Our target is an MBL fold metallo-hydrolase from a Dehalococcoidia bacterium.

Target sequence: MGSGIKLEVLNPPEGLFEETSHDVDNNGVVLRLTWGKVSFLFTADIREEAEFELIRQRANLKSTVLKVAHHGSETSTSQQFLAAVAPEVAVISVGADNTFGHPGPEVVERLIDRLGKGNVYRTDEDGTIEFITDGESLWVRTGS

Starting minibinder: QRTYEFNDQPFELPFYFREDGNPFRLTIPFFREGNKPILRVTLEEISDEEYRRGIEKGPYYLLQ

Predicted starting complex, target first:
């Protein structure tokens, strides 16, 4: 019996985003990793344009864990995208000594409002974040 | 859309990326503890040296 682990490539689209100031970000590779009942969505640096296109295409976005795009930048992680992903847990990769005002406070507030504060993890506060699963249950460990 | 399926063999997928210039590693090992299969997803801020050595290695580097 195989592991049953699947990795889906959801972005970039076949007809890449047009040249704009944000095409590089919006053509980032979006991956959905699934094992049994547990799934992870890795969103690279996509912005609202790519989020809305994924929703419009009816991409299979629903996932247990969301890795938040673009270190929690305000240009990403729209309400509509969060509703489509419907995560139970979110994680933000943000440097311990970042000086860029990230994660954006409105993005963090949006995540906490949907998920609860205990289900939002940030590397700058929680250290290394580890998700452990057997395909049915999900556990989280932090390095703080 | 492309879909990759993994067999029952152990594997590890390391991904390296930067956020605001700060280097990170996302590691996805699948392995067995005894007869129990376990998937682990680890997100970790790393040193610049670890990042540079990681992206030199080969086929598991994820470009963001």
């Amino acid at each position: 019996m195989g592991s049953g682990i699947k990795l889906e490539v959801l972005n970039p689209p076949e007809g890449l985003f047009e040249e704009t100031s944000h095409d590089v970000d919006n053509n980032g590779v979006v991956l959905r990793l699934t094992w049994g009942k547990v799934s992870f969505l890795f969103t690279a640096d996509i912005r609202e344009e790519a989020e809305f296109e994924l929703i419009r295409q009816r991409a299979n976005l629903k996932s247990t864990v969301l890795k938040v795009a673009h270190h929690g930048s305000e240009t990403s992680t729209s309400q509509q995208f969060l509703a489509a992903v419907a995560p139970e847990v979110a994680v933000i990769s943000v440097g311990a000594d970042n000086t860029f005002g990230h994660p954006g406070p409105e993005v963090v507030e949006r995540l906490i409002d949907r998920l609860g504060k205990g289900n939002v993890y940030r590397t700058d506060e929680d250290g290394t974040i580890e998700f452990i699963t057997d395909g049915e249950s999900l556990w989280v460990r932090t390095g703080s | 859309q492309r879909t990759y399926e993994f067999n029952d063999q152990p594997f590890e997928l390391p991904f390296y990326f930067r956020e605001d210039g700060n280097p990170f590693r996302l590691t996805i090992p699948f392995f067995r503890e005894g007869n129990k299969p376990i998937l682990r997803v680890t997100l970790e801020e790393i040193s610049d040296e670890e990042y540079r050595r990681g992206i030199e290695k080969g086929p598991y580097y994820l470009l963001q």

All structures and binding effects here were computed rather than measured, and may be mistaken.

## Variant 1

We began with N7E, F11M and R40I. Binder Asn7 grazed target Ser3, Phe11 rested on target Ile5, and Arg40 formed a salt bridge with target Glu130.

Versus its parent, the starting design, this variant was predicted to bind worse and was dropped. Ile40 touched target Glu130 and Ile132 without a charge to offer, and Met11 left target Ile5. Either loss could have mattered.

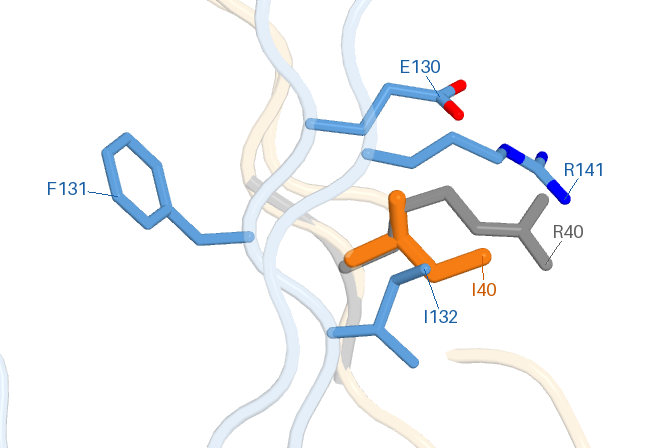
R40I near target Glu130 and Ile132, with the old side chain gray, the new one orange and target residues blue. Each close-up shows one of several predicted models, with close polar atoms joined by dashes; only those that persist from model to model count as bonds in the text.

## Variant 2

Next came P14N and F17E, in the binder's second strand. Pro14 had no lasting contact, while Phe17 lay against target Lys67 and Ser93.

The prediction was improved binding, and this became the parent. Glu17 took over the salt bridge to target Lys67 from binder Glu19, which shifted toward target Val94, Gly95 and Asn98. That rearrangement may have helped, but so might removing a proline from a strand.

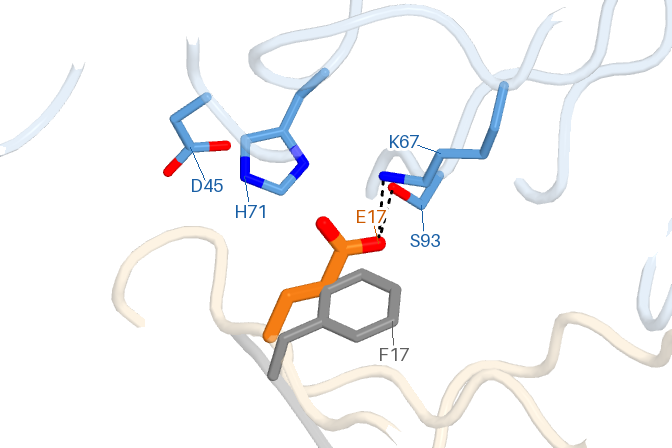
F17E among target Asp45, Lys67, His71 and Ser93.

## Variant 3

Now consider Q1M, D20E and L43F. Gln1 touched target Leu10, Asp20 met target Phe100, and Leu43 nestled among target Lys67, Val91, Ser93 and Thr123.

Against the target, the modelled variant performed worse than the parent and was discarded. Phe43 traded target Ser93 and Thr123 for Phe42 and Phe131, and binder Glu17 lost its hydrogen bond to that serine. Perhaps the ring fitted less well than leucine.

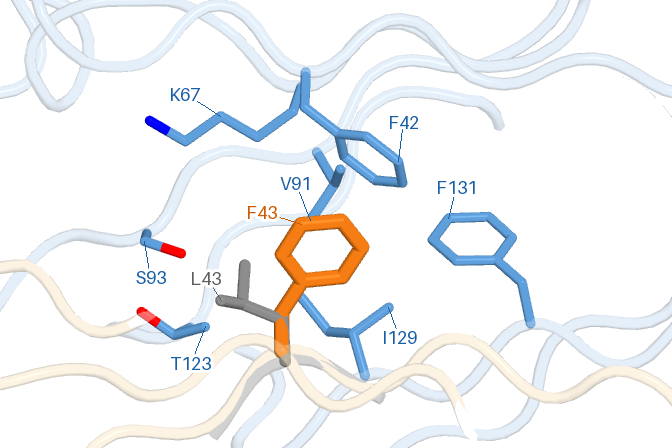
L43F among target Phe42, Lys67, Val91 and Phe131.

## Variant 4

Here Q9E and P29A accompanied the reversal E17F. Binder Gln9 and Pro29 had no stable contacts; Glu17 paired with target Lys67 but sat near the like-charged target Asp45.

With these mutations, predicted binding improved, giving us a new parent. Phe17 again covered target Lys67 and Ser93, and binder Phe6 gained backbone hydrogen bonding to target Ser3. Glu9 and Ala29 stayed off the target. Alanine may have regularized the third strand, though its effect was not isolated.

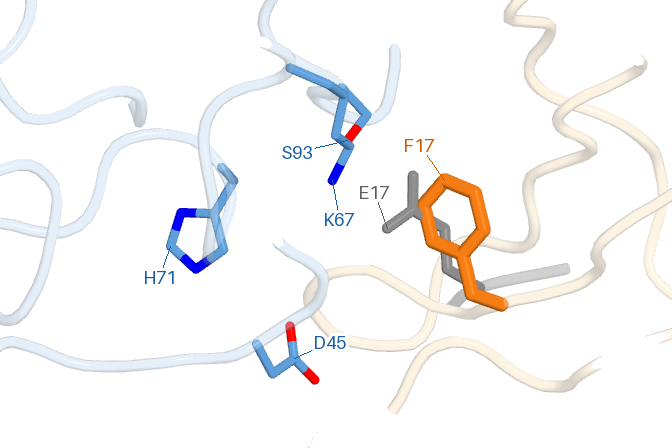
E17F beside target Lys67 and Ser93.

## Variant 5

Take R2P and N22R. Arg2 shared a backbone hydrogen bond with target Val9, and Asn22 leaned on target Gly95.

The pair was predicted to make the binder neither tighter nor looser, so the parent stayed. Pro2 kept the backbone bond and pressed against that valine, while Arg22 formed a salt bridge with target Asp97. The added contacts brought no evident benefit.

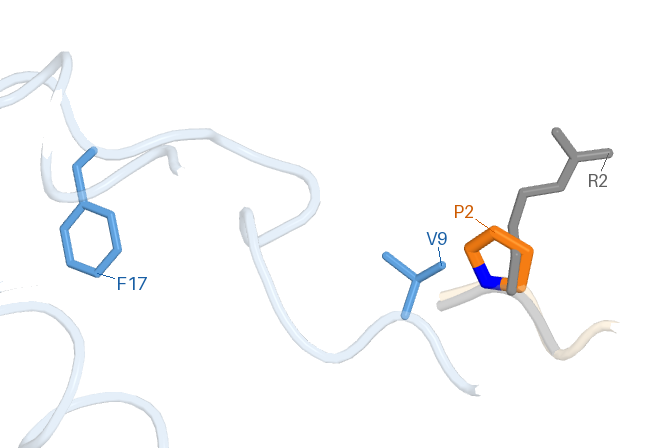
R2P beside target Val9 and Phe17.

## Variant 6

This variant combined F17E, P37Q and Q64N. Phe17 contacted target Lys67 and Ser93, Pro37 lay on target Trp35, and Gln64 brushed target Ala44 and Asp45.

Versus the parent, it was predicted to bind about equally well and was not kept. Gln37 preserved the tryptophan contact. Glu17 replaced binder Glu19 at target Lys67, plausibly an even exchange.

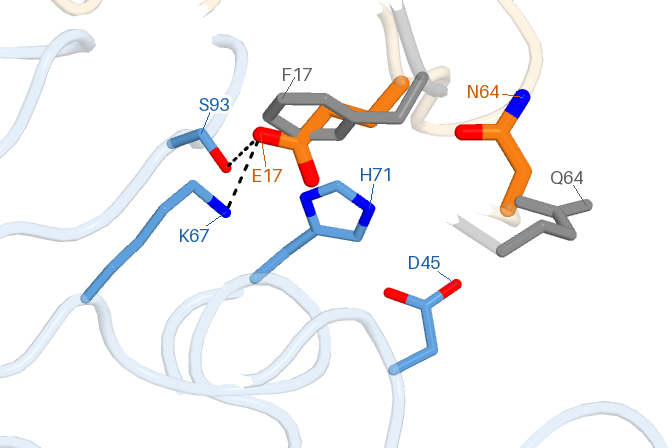
F17E and Q64N, with target Asp45, Lys67 and Ser93.

## Variant 7

Then came E5D, L13I and N22T. The original residues touched target Lys6, Leu7 (faintly) and Gly95, respectively.

The computed verdict was essentially unchanged binding, and the parent remained. Asp5 and Thr22 retained their partners, while Ile13 gave up a contact that was probably too marginal to matter.

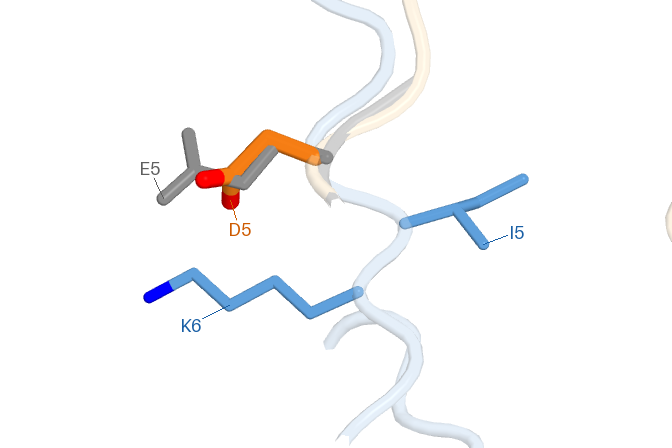
E5D beside target Ile5 and Lys6.

## Variant 8

R2P returned with N22S and N35D. Arg2 bonded to the backbone of target Val9, Asn22 met target Gly95, and binder Asn35 had no regular partner.

In the prediction, this variant performed on par with the parent, which stayed. Pro2 gained packing against target Val9 as binder Tyr4 lost it, possibly cancelling out. Ser22 only skimmed target Gly95.

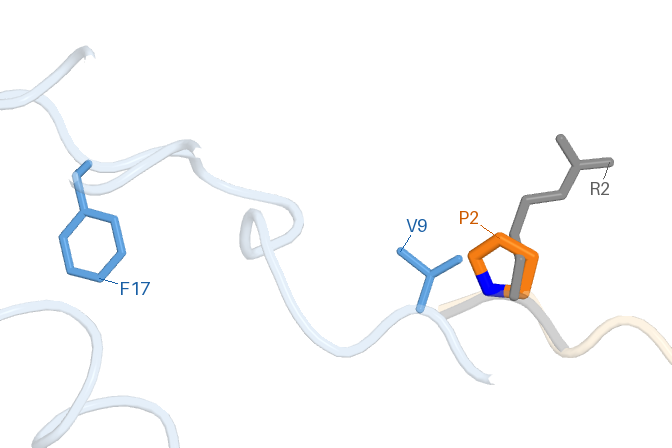
R2P near target Val9 and Phe17.

## Variant 9

Here E45Q joined R2P and N22R, at the positions facing target Val9 and Gly95. Glu45 also touched that glycine and hydrogen-bonded to the backbone of target Ala96.

With all three, predicted binding held steady, and none was adopted. Gln45 kept the hydrogen bond, suggesting that it needed no negative charge. Arg22 again reached target Asp97.

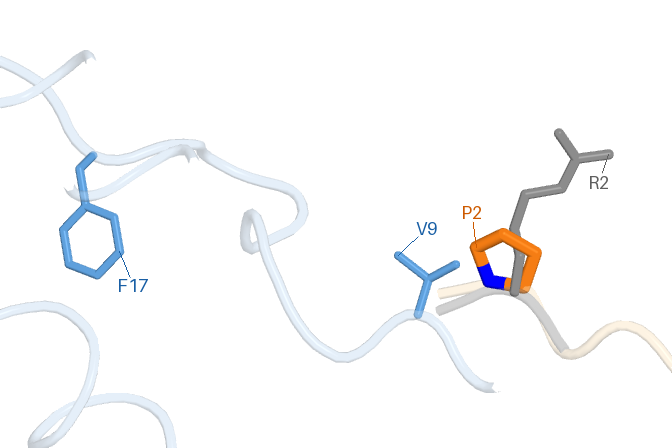
R2P with target Val9 and Phe17.

## Variant 10

Now consider Y4M, I28L and L39Y. Tyr4 rested on target Val9, Ile28 on target Leu33 and Phe42, and Leu39 on target Leu33, Trp35 and Thr133.

These mutations were predicted to make a far looser binder and were rejected. Leu28 kept its partners, but Met4 lost the valine. Tyr39 left target Leu33 and hydrogen-bonded to target Trp35, while binder Phe6 and Asn7 lost hydrogen bonds to target Ser3. A bulky, polar-tipped ring may have disturbed this hydrophobic patch, though Y4M could share the blame.

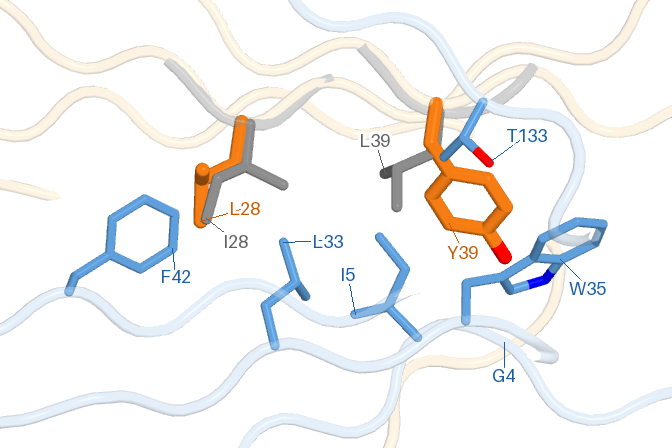
L39Y and I28L among target Ile5, Leu33, Trp35 and Phe42.

## Variant 11

P37Q and Q64N then appeared by themselves. Pro37 sat against target Trp35, and Gln64 lightly touched target Ala44 and Asp45.

Compared with the parent, the pair was expected to bind about as well and was set aside. Gln37 still met the tryptophan and Asn64 lost contact, so neither original side chain seemed essential.

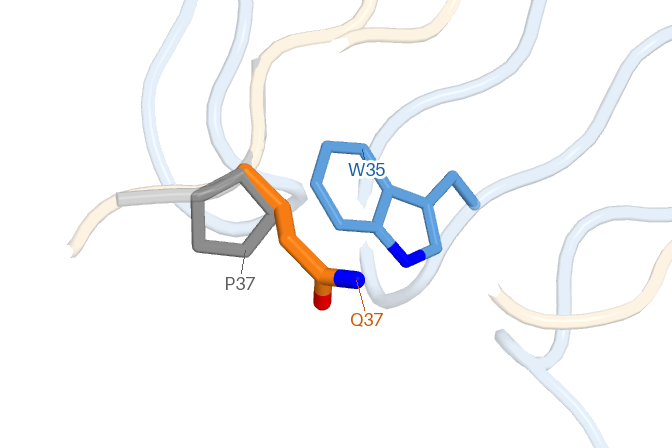
P37Q beside target Trp35.

## Variant 12

Next were R2P, T3V and N22Q, at positions contacting target Val9, Glu8 and Gly95, respectively.

The binding prediction came back about the same, leaving the parent in place. All three partners were retained. Valine resembles threonine in shape and suits a strand, which probably eased that swap.

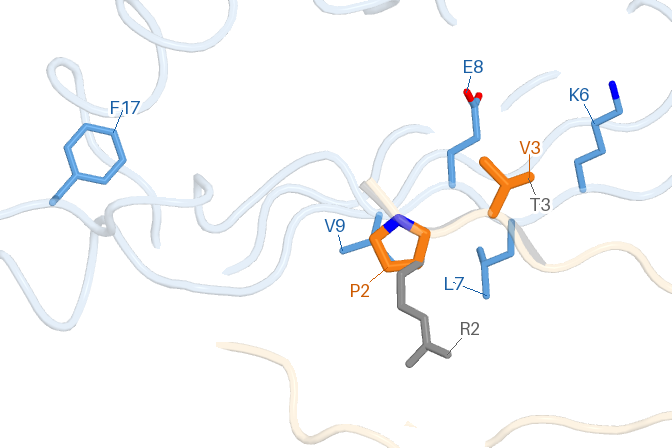
R2P and T3V along target Lys6 to Val9.

## Variant 13

This time F17E came with P37Q. Phe17 lay against target Lys67 and Ser93, and Pro37 against target Trp35.

Against the target, the modelled variant roughly matched the parent and did not replace it. Gln37 stayed on the tryptophan, and Glu17 again took the lysine from binder Glu19. This hinted that the gain in variant 2 owed more to P14N.

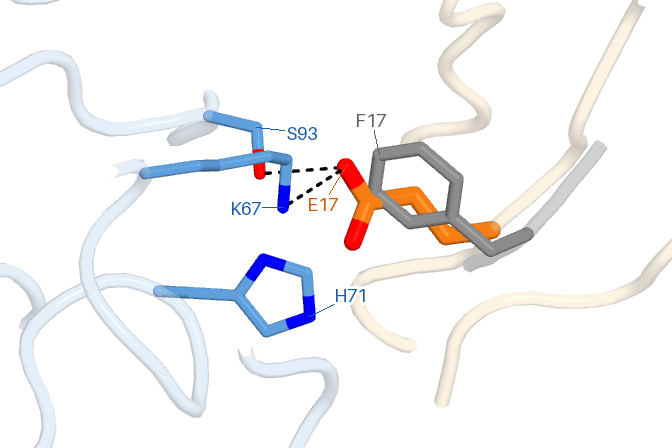
F17E beside target Lys67, His71 and Ser93.

## Variant 14

Take Y4F and N22K. Tyr4 bonded through its backbone to target Leu7 and touched target Val9; Asn22 adjoined target Gly95.

With this pair, computed binding held level, and the parent stood. Those contacts all survived, suggesting that the tyrosine hydroxyl was dispensable.

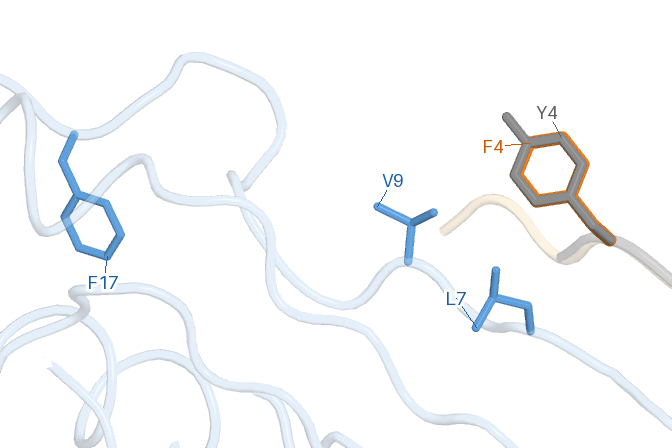
Y4F near target Leu7, Val9 and Phe17.

## Variant 15

Then came R2N, F6Q and F24R. Arg2 bonded to the backbone of target Val9, Phe6 covered target Ile5 and Leu7, and Phe24 spanned target Ser93, Val94, Gly95 and Thr123.

The predicted result was a much looser binder, which was discarded. Asn2 kept its backbone bond, but Gln6 lost the hydrophobic packing and Arg24 offered only hydrogen bonds to target Ser93 and Val94. Binder Phe17 also lost its contacts. Polar side chains probably could not replace one or both rings.

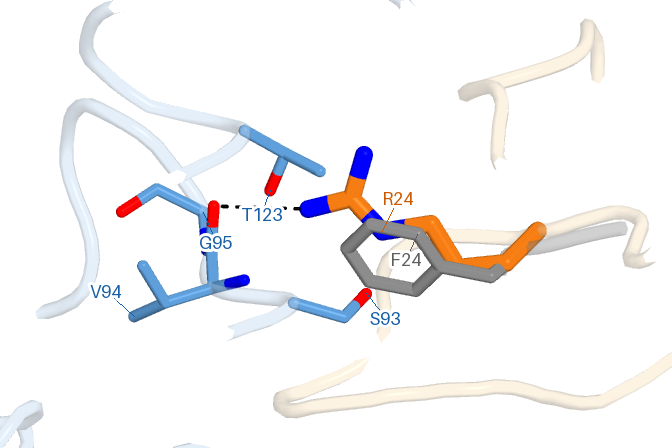
F24R against target Ser93, Val94, Gly95 and Thr123.

## Variant 16

Here we had N7S, L26I and L63Y. Asn7 hydrogen-bonded through its backbone to target Ser3, Leu26 met target Phe42, and Leu63 grazed target Val29, Leu31 and Ala44.

Versus the parent, predicted binding was similar, so nothing was carried forward. Tyr63 made no lasting contact, but Ser7 and Ile26 kept theirs, presumably because one relied on backbone and the other remained aliphatic.

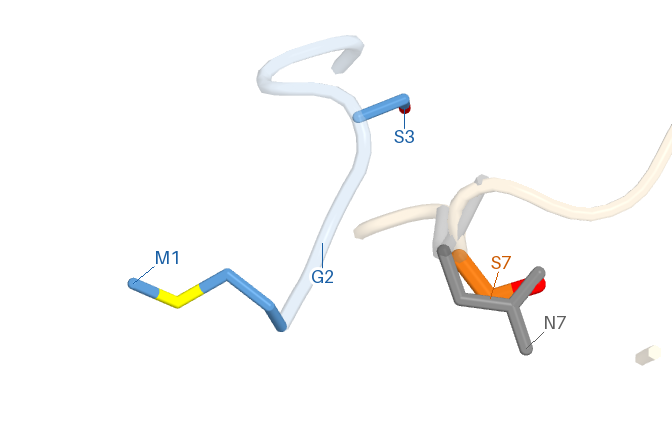
N7S beside target Met1, Gly2 and Ser3.

## Variant 17

F17E was also paired with N22R. Phe17 touched target Lys67 and Ser93, and Asn22 touched target Gly95.

This variant was predicted to perform on par with the parent, which was retained. Glu17 and Arg22 formed salt bridges with target Lys67 and Asp97, respectively. The first merely replaced that of binder Glu19, and the second may have gained little in competition with water.

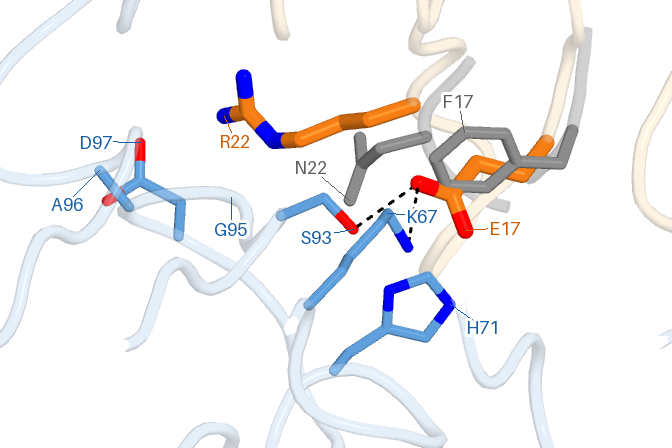
F17E and N22R, with target Lys67, Ser93, Gly95 and Asp97.

## What the predictions favored

The best design was variant 4, carrying Q9E, P14N and P29A: QRTYEFNDEPFELNFYFREDGNPFRLTIAFFREGNKPILRVTLEEISDEEYRRGIEKGPYYLLQ

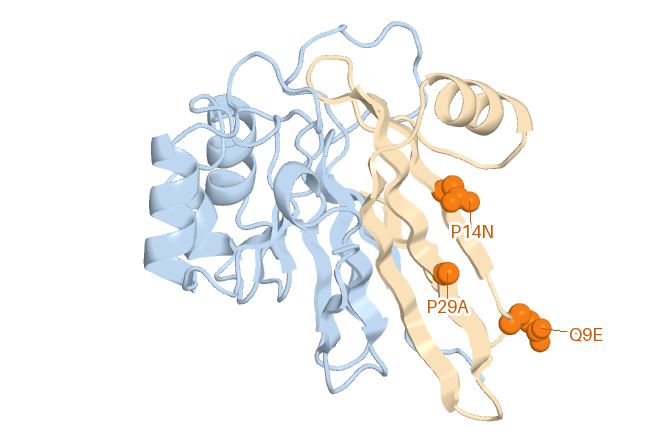
The final complex, with the target pale blue, the binder pale orange and side chains changed from the start as orange spheres.

It was predicted to bind far better than the start, yet none of its mutated residues steadily touched the target. Removing prolines from the second and third strands may have steadied the binder's sheet.

The modelled interface rested on backbone pairing: binder positions 2, 4 and 6 with target Val9, Leu7 and Ile5, and positions 39, 41 and 43 with target Thr133, Phe131 and Ile129. Around that frame, the predictions favored aromatic rings at binder positions 4, 6 and 24, aliphatic side chains at 26 and 28, and leucines at 39 and 43. They also favored keeping binder Phe11 and Arg40. A glutamate at either 17 or 19 served target Lys67, while position 22 accepted varied polar residues.

Since mutations came in groups, these preferences are inferences. The predictions argued against making the aromatic anchors polar or enlarging those two leucines into rings, and gave no reward for an extra salt bridge to target Asp97.